The target is a DUF3006 domain-containing protein from Bacillota, possibly a single domain of it.

Target sequence: MKAVIDRWEGEYAVLDIQGKIANIKKDQIPPDAREGDVLVKKHGQWMVDRKSSEKIKQETDHLADELWED

Starting antibody Fv, numbered sequentially along each chain: VH: EVQLVESGGGVVQPGRSLRLSCAASGFTFPNANMHWVRQAPGKGLEWVAVISSNGSEKYYADSVKGRFTISRDNSKSTLYLQMNNLRAEDTAVYYCARDRKIRSGSGRFVIQPIGYWGQGTLVTVSS VL: QSVLTQPPSVSAAPGQKVTISCSGSSSNIGFLQVSWYQQLPGTAPKLLIYDDDDRESGIPDRFSGSKSGTSATLGITGLQTGDEADYYCGTWDLSLEAEVFGGGTKLTVL

Predicted complex (target, then binder):
Amino acid sequence: MKAVIDRWEGEYAVLDIQGKIANIKKDQIPPDAREGDVLVKKHGQWMVDRKSSEKIKQETDHLADELWED
Amino acid sequence: EVQLVESGGGVVQPGRSLRLSCAASGFTFPNANMHWVRQAPGKGLEWVAVISSNGSEKYYADSVKGRFTISRDNSKSTLYLQMNNLRAEDTAVYYCARDRKIRSGSGRFVIQPIGYWGQGTLVTVSS
Amino acid sequence: QSVLTQPPSVSAAPGQKVTISCSGSSSNIGFLQVSWYQQLPGTAPKLLIYDDDDRESGIPDRFSGSKSGTSATLGITGLQTGDEADYYCGTWDLSLEAEVFGGGTKLTVL
Repeated sequence: MKAVIDRWEGEYAVLDIQGKIANIKKDQIPPDAREGDVLVKKHGQWMVDRKSSEKIKQETDHLADELWED
Repeated sequence: EVQLVESGGGVVQPGRSLRLSCAASGFTFPNANMHWVRQAPGKGLEWVAVISSNGSEKYYADSVKGRFTISRDNSKSTLYLQMNNLRAEDTAVYYCARDRKIRSGSGRFVIQPIGYWGQGTLVTVSS
Repeated sequence: QSVLTQPPSVSAAPGQKVTISCSGSSSNIGFLQVSWYQQLPGTAPKLLIYDDDDRESGIPDRFSGSKSGTSATLGITGLQTGDEADYYCGTWDLSLEAEVFGGGTKLTVL
């Protein structure tokens, strides 16, 4: 099961977990995680899924490039 | 001080309907997600439903889906539970409850601990 | 049958310690945070512990919470007769799209 960091609110990360919103304490989130990163939970710990995070960034950047055609 | 006061409980026959109300005070009601939780006599807690602060999202326990409707009137600081096609297993004390934290914003439902409870109103479904 | 499993009862003498377990699954305790509620006889539940291990305001530090994997534990030290109550764990379940509670544990202080 994967989650996406939607934003930070105070001492919580606001996660989108398959369409549901949950607040998870920041101290449980890897310190290098950023908004838009994909997280997975392995061995009871949240970890950044680098492959999924990069794929989402590439797809977003590609769509933006296509919309800007001069 | 947060106060939640339920009303509308009573004795009804199976198949009938009943509407519960919960009057809220001591907090900004439009900023709170609200729940109904029930407890059959001598039994444990059973969550019934939740409604987001602006009313846009609603979730129900499987045992009540299609029969119960949660709603709210933010101008009156009041939460409601419409209970249709009541059955004997719906006999319980019904508690109004509020999420631990309230917040202004989009009004989307956010998973949170339940933080405050009313004292309950008894619904008895009996022939 | 409760989605979350708790022992039906526990007991200990005044001044002793007890723990109350709550066993769930990856769709609830394994992914999300657990709360604990106390229900004194004839009263409504009240929140004791939220976010696995944080005490609600006004709750003495002899109440504690912890979580490991898909199980959570409420610890109560220095038991007092006023601690006799039913205790429930609760959390959200992602598969059911619902809040779920344990079946409750009756604490008796002998």

All structures and binding outcomes here are computed, with no experimental measurement behind them.

The first candidate, heavy E57->N/heavy R103->Y, ranks worse than the starting design, which stays the reference. Both swaps remove a charge, from CDR-H2 and CDR-H3 respectively. Neither original residue holds a steady target contact and the candidate cannot be placed reliably, so the contacts offer no explanation.

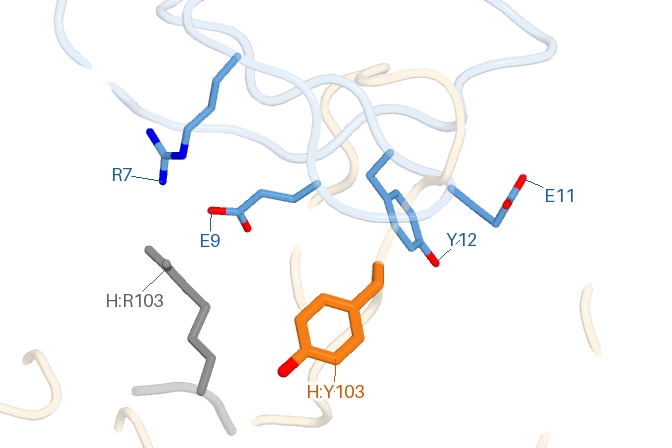
Heavy R103->Y overlaid on the earlier pose near target R7, E9, E11 and Y12, with the old side chain gray, the new one orange and target residues blue. Each close-up shows one of several predicted models, with close polar atoms joined by dashes; the text counts only contacts that most of the models share.

Heavy Y59->R/heavy I111->L is predicted to diminish binding. In the reference, both residues lie against target K20, and heavy I111 also touches target A22 and hydrogen-bonds backbone to backbone with target I21. The new pose is uncertain, but arginine may be repelled by the lysine, and leucine's different branching may fit this strand less well.

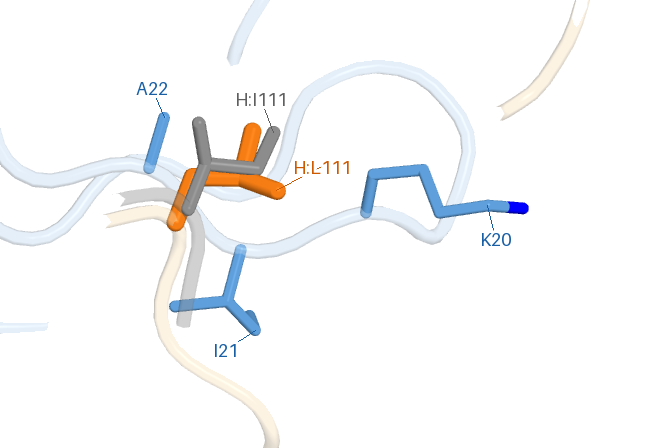
Heavy I111->L overlaid on the earlier pose, with target K20, I21 and A22.

With light F31->Y/light E97->I, predicted affinity is lower. Light F31 in CDR-L1 rests on target M1, K41 and W46, while light E97 in CDR-L3 packs against target K20 and forms a salt bridge with it. No dependable pose emerges, though isoleucine cannot supply that charge pair, and tyrosine adds a hydroxyl to a largely nonpolar contact.

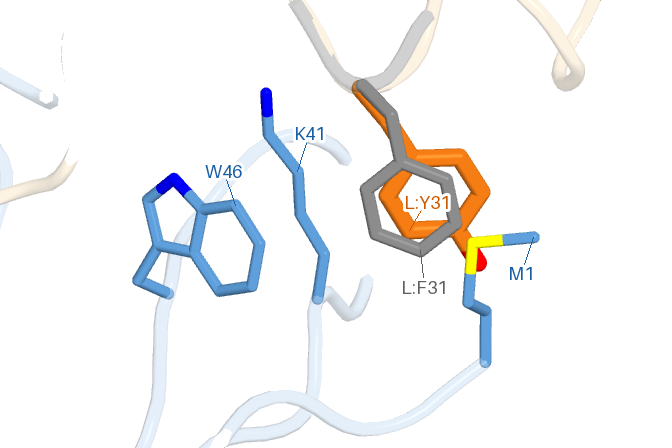
Light F31->Y superimposed on the earlier pose, with target M1, K41 and W46.

Heavy F109->Y/light D51->S also ranks worse. Heavy F109 only grazes target I21, whereas light D51 in CDR-L2 hydrogen-bonds to target Y12 and makes a backbone hydrogen bond with target K25. A shorter, neutral serine might not reach the tyrosine, but the candidate's placement is too doubtful to tell.

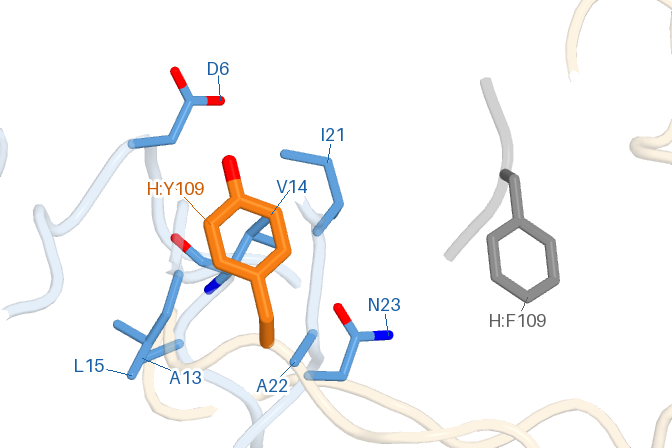
Heavy F109->Y on the earlier pose, among target D6, A13 to L15 and I21 to N23.

Light F31->Y/light D51->P is predicted to bind more weakly, again without a trustworthy pose. Proline has neither the carboxylate nor the backbone NH of aspartate, so it plausibly disrupts the bonds to target Y12 and K25. Its effect cannot be separated from that of the tyrosine.

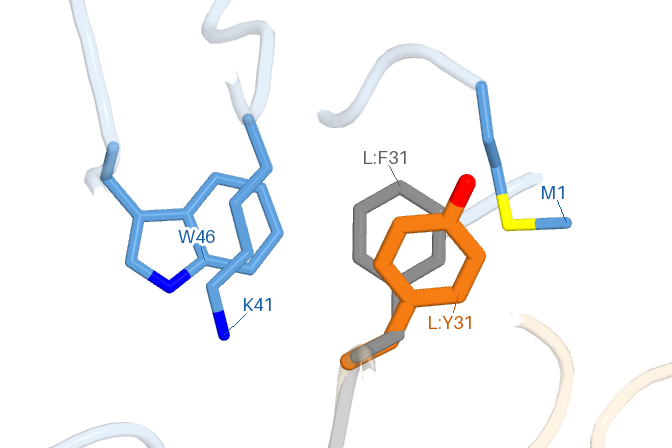
Light F31->Y overlaid on the earlier pose, beside target M1, K41 and W46.

Heavy S106->D/light E99->D ranks far better and becomes the reference. Neither position, in CDR-H3 and CDR-L3 respectively, contacts the target steadily before or after. Elsewhere, heavy R108 gains a salt bridge to target D6, while also approaching the like-charged target R7. Packing is lost between heavy I111 and target A22, and between light E97 and target K20. The swaps may help indirectly by settling CDR-H3, but neither can be credited alone.

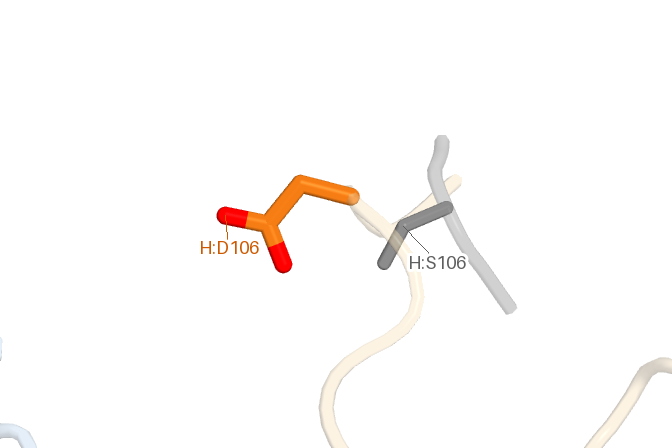
Heavy S106->D with the old binder laid onto the new pose, where no target residue is near enough to draw.

Predicted affinity is far lower for light D53->W/light W92->Q. In the reference, light D53 forms a salt bridge with target K25, and light W92 lies against target K20. The new pose is unreliable, but the swaps remove an acid from one lysine and a broad aromatic face from the other, and either could be costly.

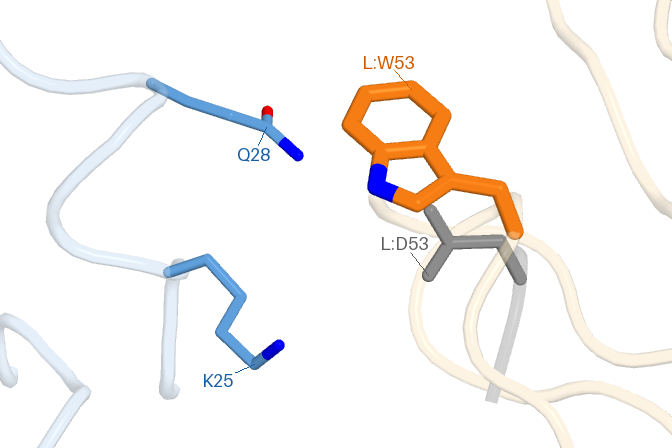
Light D53->W, with target K25 and Q28.

Heavy R103->K/light F31->Y is predicted to diminish binding. The pose shifts, and heavy 103 leaves a salt bridge with target E9, close to target R7, to pair with target E66 and touch target W68. Light Y31 keeps target M1 and W46 but trades target I17 for K41. Heavy R108 loses its salt bridges to target D6 and D16, which may outweigh the new charge pair.

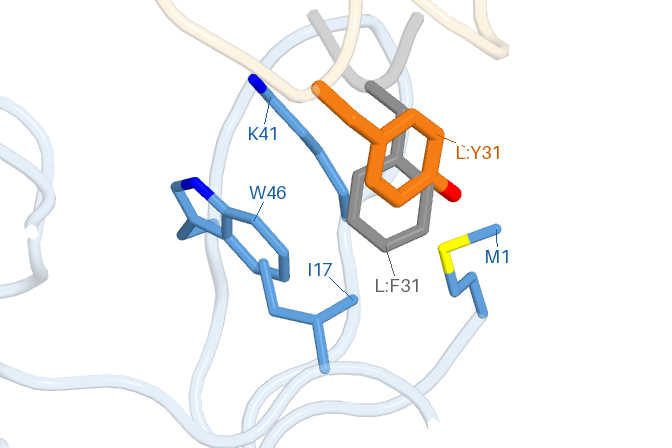
Light F31->Y, with target M1, I17, K41 and W46.

Heavy F109->H/light G30->F ranks far worse. Histidine still packs against target K20 and adds a hydrogen bond to it, but the backbone bond from heavy 109 to target I21 disappears. Light F30 keeps the glycine's backbone bond to target K41 and adds packing there. The pose moves, and heavy E57 picks up a salt bridge to target K20 as heavy R108 lets go of target D6 and D16. The added contacts apparently cannot make up for the disturbed CDR-H3.

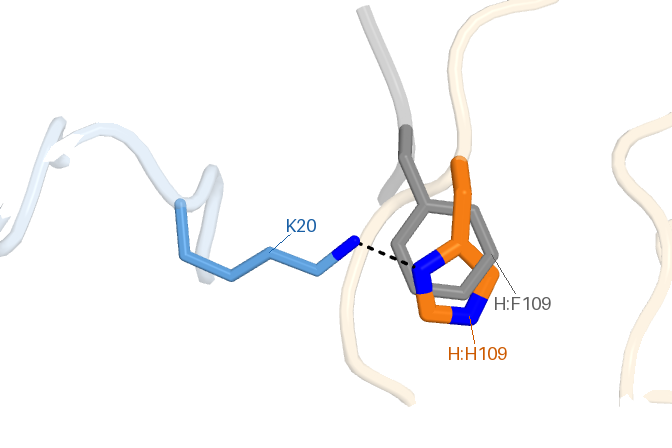
Heavy F109->H beside target K20, with the old binder laid onto the new pose.

Light F31->V/light D53->E is predicted to bind more weakly. The smaller valine touches target M1 but no longer reaches I17 or W46. Glutamate keeps the charge of light D53, yet loses target K25 and ends up near the acidic target D27, suggesting that length matters here. The heavy R108 bridge to target D6 and the heavy F109 backbone bond to target I21 are also lost.

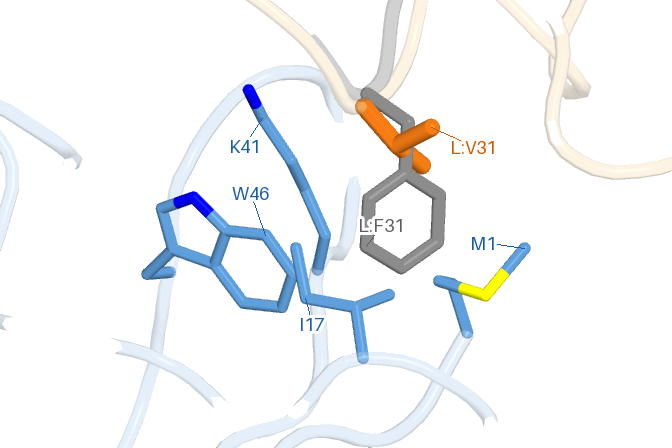
Light F31->V, with target M1, I17, K41 and W46.

Heavy N54->D/heavy Q112->E is predicted to boost binding and becomes the reference. Both swaps turn an amide into an acid, in CDR-H2 and CDR-H3 respectively, and neither position has a steady contact before or after. Heavy R103 moves away from target R7 and E9 to pack against target N23. Giving up a salt bridge while escaping a like charge could be a net gain, but the contacts leave the cause open.

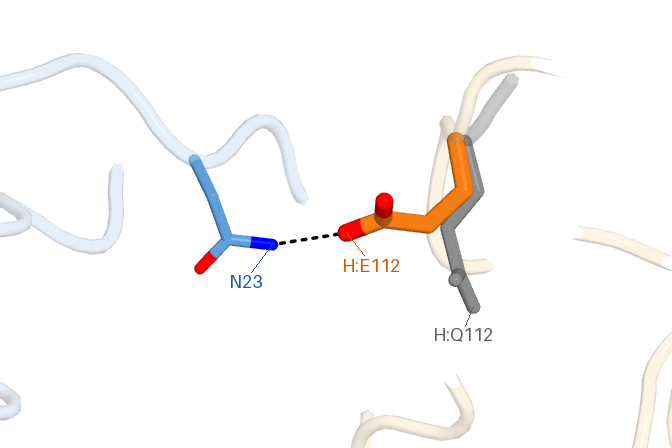
Heavy Q112->E, with target N23.

For light L32->I/light L94->E, predicted affinity is lower. Isoleucine packs against target A22 and I24, where leucine only brushes target I17 and A22. Light E94 keeps target M1 and gains a salt bridge to target K20, but gives up target I17. Packing also disappears between heavy R103 and target N23, heavy R108 and target G19, and light F31 and target K41. Nonpolar cover over I17 may be worth more than another acid at K20.

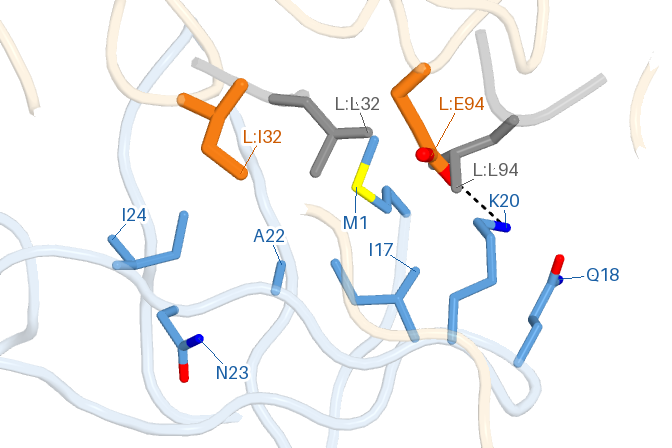
Light L94->E and light L32->I, with target M1, I17, Q18, K20 and A22 to I24.

Heavy K101->F/light S95->I ranks better and takes over as the reference. Both swaps are to hydrophobic residues, in CDR-H3 and CDR-L3 respectively. Heavy 101 has no steady target contact in either form, and light 95 loses its faint touch on target M1, so direct contacts do not explain the gain.

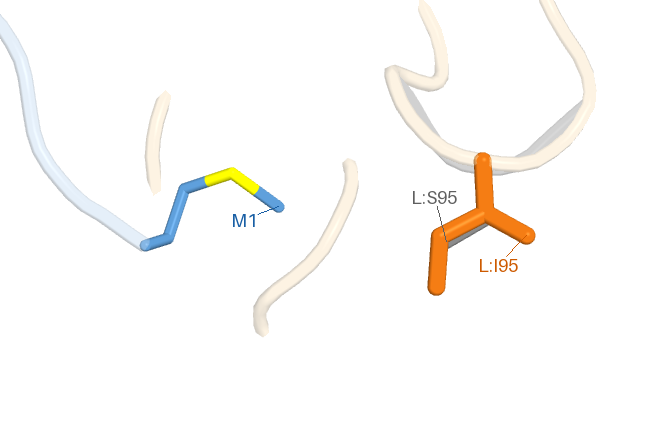
Light S95->I, with target M1.

With heavy F101->G/heavy D106->S, predicted affinity is far lower. By now the reference has heavy D106 in a salt bridge with target R7, although near the like-charged target D6. The restored serine only skims R7, and light D51 stops packing against target K25. The lost bridge is a plausible cause, but glycine at heavy 101, still without a steady contact, could also loosen the loop.

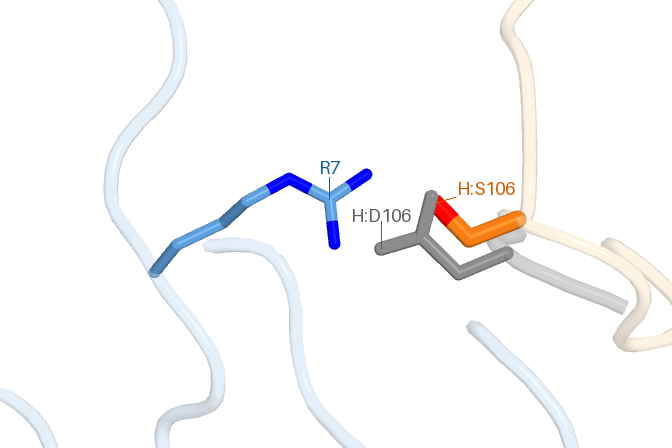
Heavy D106->S, with target R7.

Light Q33->H/light L94->I ranks far worse, and the antibody adopts a different pose. Light Q33 in CDR-L1 lies against target I24, whereas histidine hydrogen-bonds to target D49 and S52 and packs against target D49 and K51. Light I94 only grazes target M1 and K41, in place of leucine's packing on target M1 and I17. One or both swaps seem to fit the original site poorly.

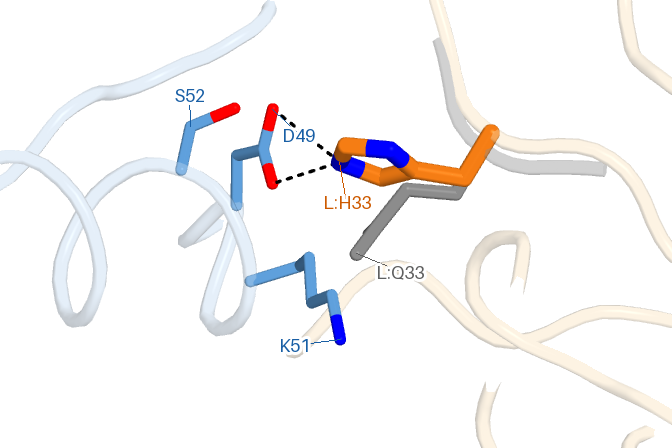
Light Q33->H with target D49, K51 and S52, the old binder laid onto the new pose.

The best design is the reference carrying heavy N54->D/heavy K101->F/heavy S106->D/heavy Q112->E/light S95->I/light E99->D. It ranks far better than the start, and its interface is predicted with confidence.

Final design: VH: EVQLVESGGGVVQPGRSLRLSCAASGFTFPNANMHWVRQAPGKGLEWVAVISSDGSEKYYADSVKGRFTISRDNSKSTLYLQMNNLRAEDTAVYYCARDRFIRSGDGRFVIEPIGYWGQGTLVTVSS VL: QSVLTQPPSVSAAPGQKVTISCSGSSSNIGFLQVSWYQQLPGTAPKLLIYDDDDRESGIPDRFSGSKSGTSATLGITGLQTGDEADYYCGTWDLILEADVFGGGTKLTVL

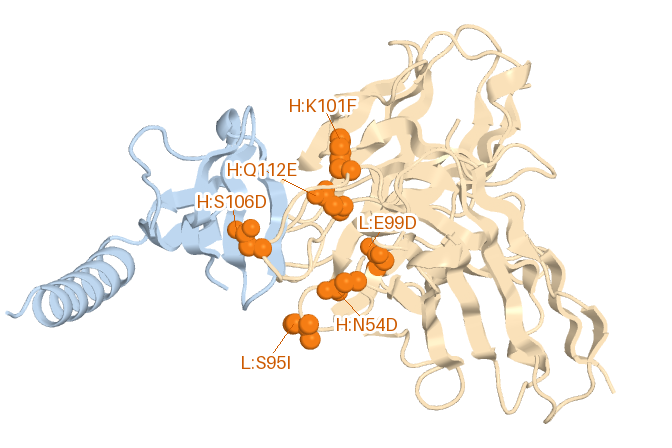
The whole final complex, target pale blue and binder pale orange, with side chains that differ from the start as orange spheres.

The predictions favor a CDR-H3 that lies along the target's strand, with heavy F109 and I111 bonded backbone to backbone with target I21 and heavy V110 packed against it. Charges on this loop complement the target: heavy R108 pairs with target D6 and D16, and heavy D106 with target R7. Target N23 takes packing from heavy R103 and, in the final model, a hydrogen bond from heavy E112.

Target K20 is best served by aromatic and aliphatic cover from heavy Y59, F109 and I111 and light W92, plus the acid of light E97. Around target K25, the models favor short acids: light D53 and D54 form salt bridges to it, and light D51 hydrogen-bonds to target Y12. The patch around target M1, I17 and W46 suits bulky nonpolar residues, light F31 and L94, while light Q33 covers target I24.

The predictions argue against stripping those acids, shrinking or adding polarity to the nonpolar contacts, and gaining new contacts at the expense of heavy R108's salt bridges. Even conservative replacements appear in candidates that rank worse, and every improvement comes from positions with little or no prior target contact. Since all swaps are made in pairs, these preferences remain inferences for any single position.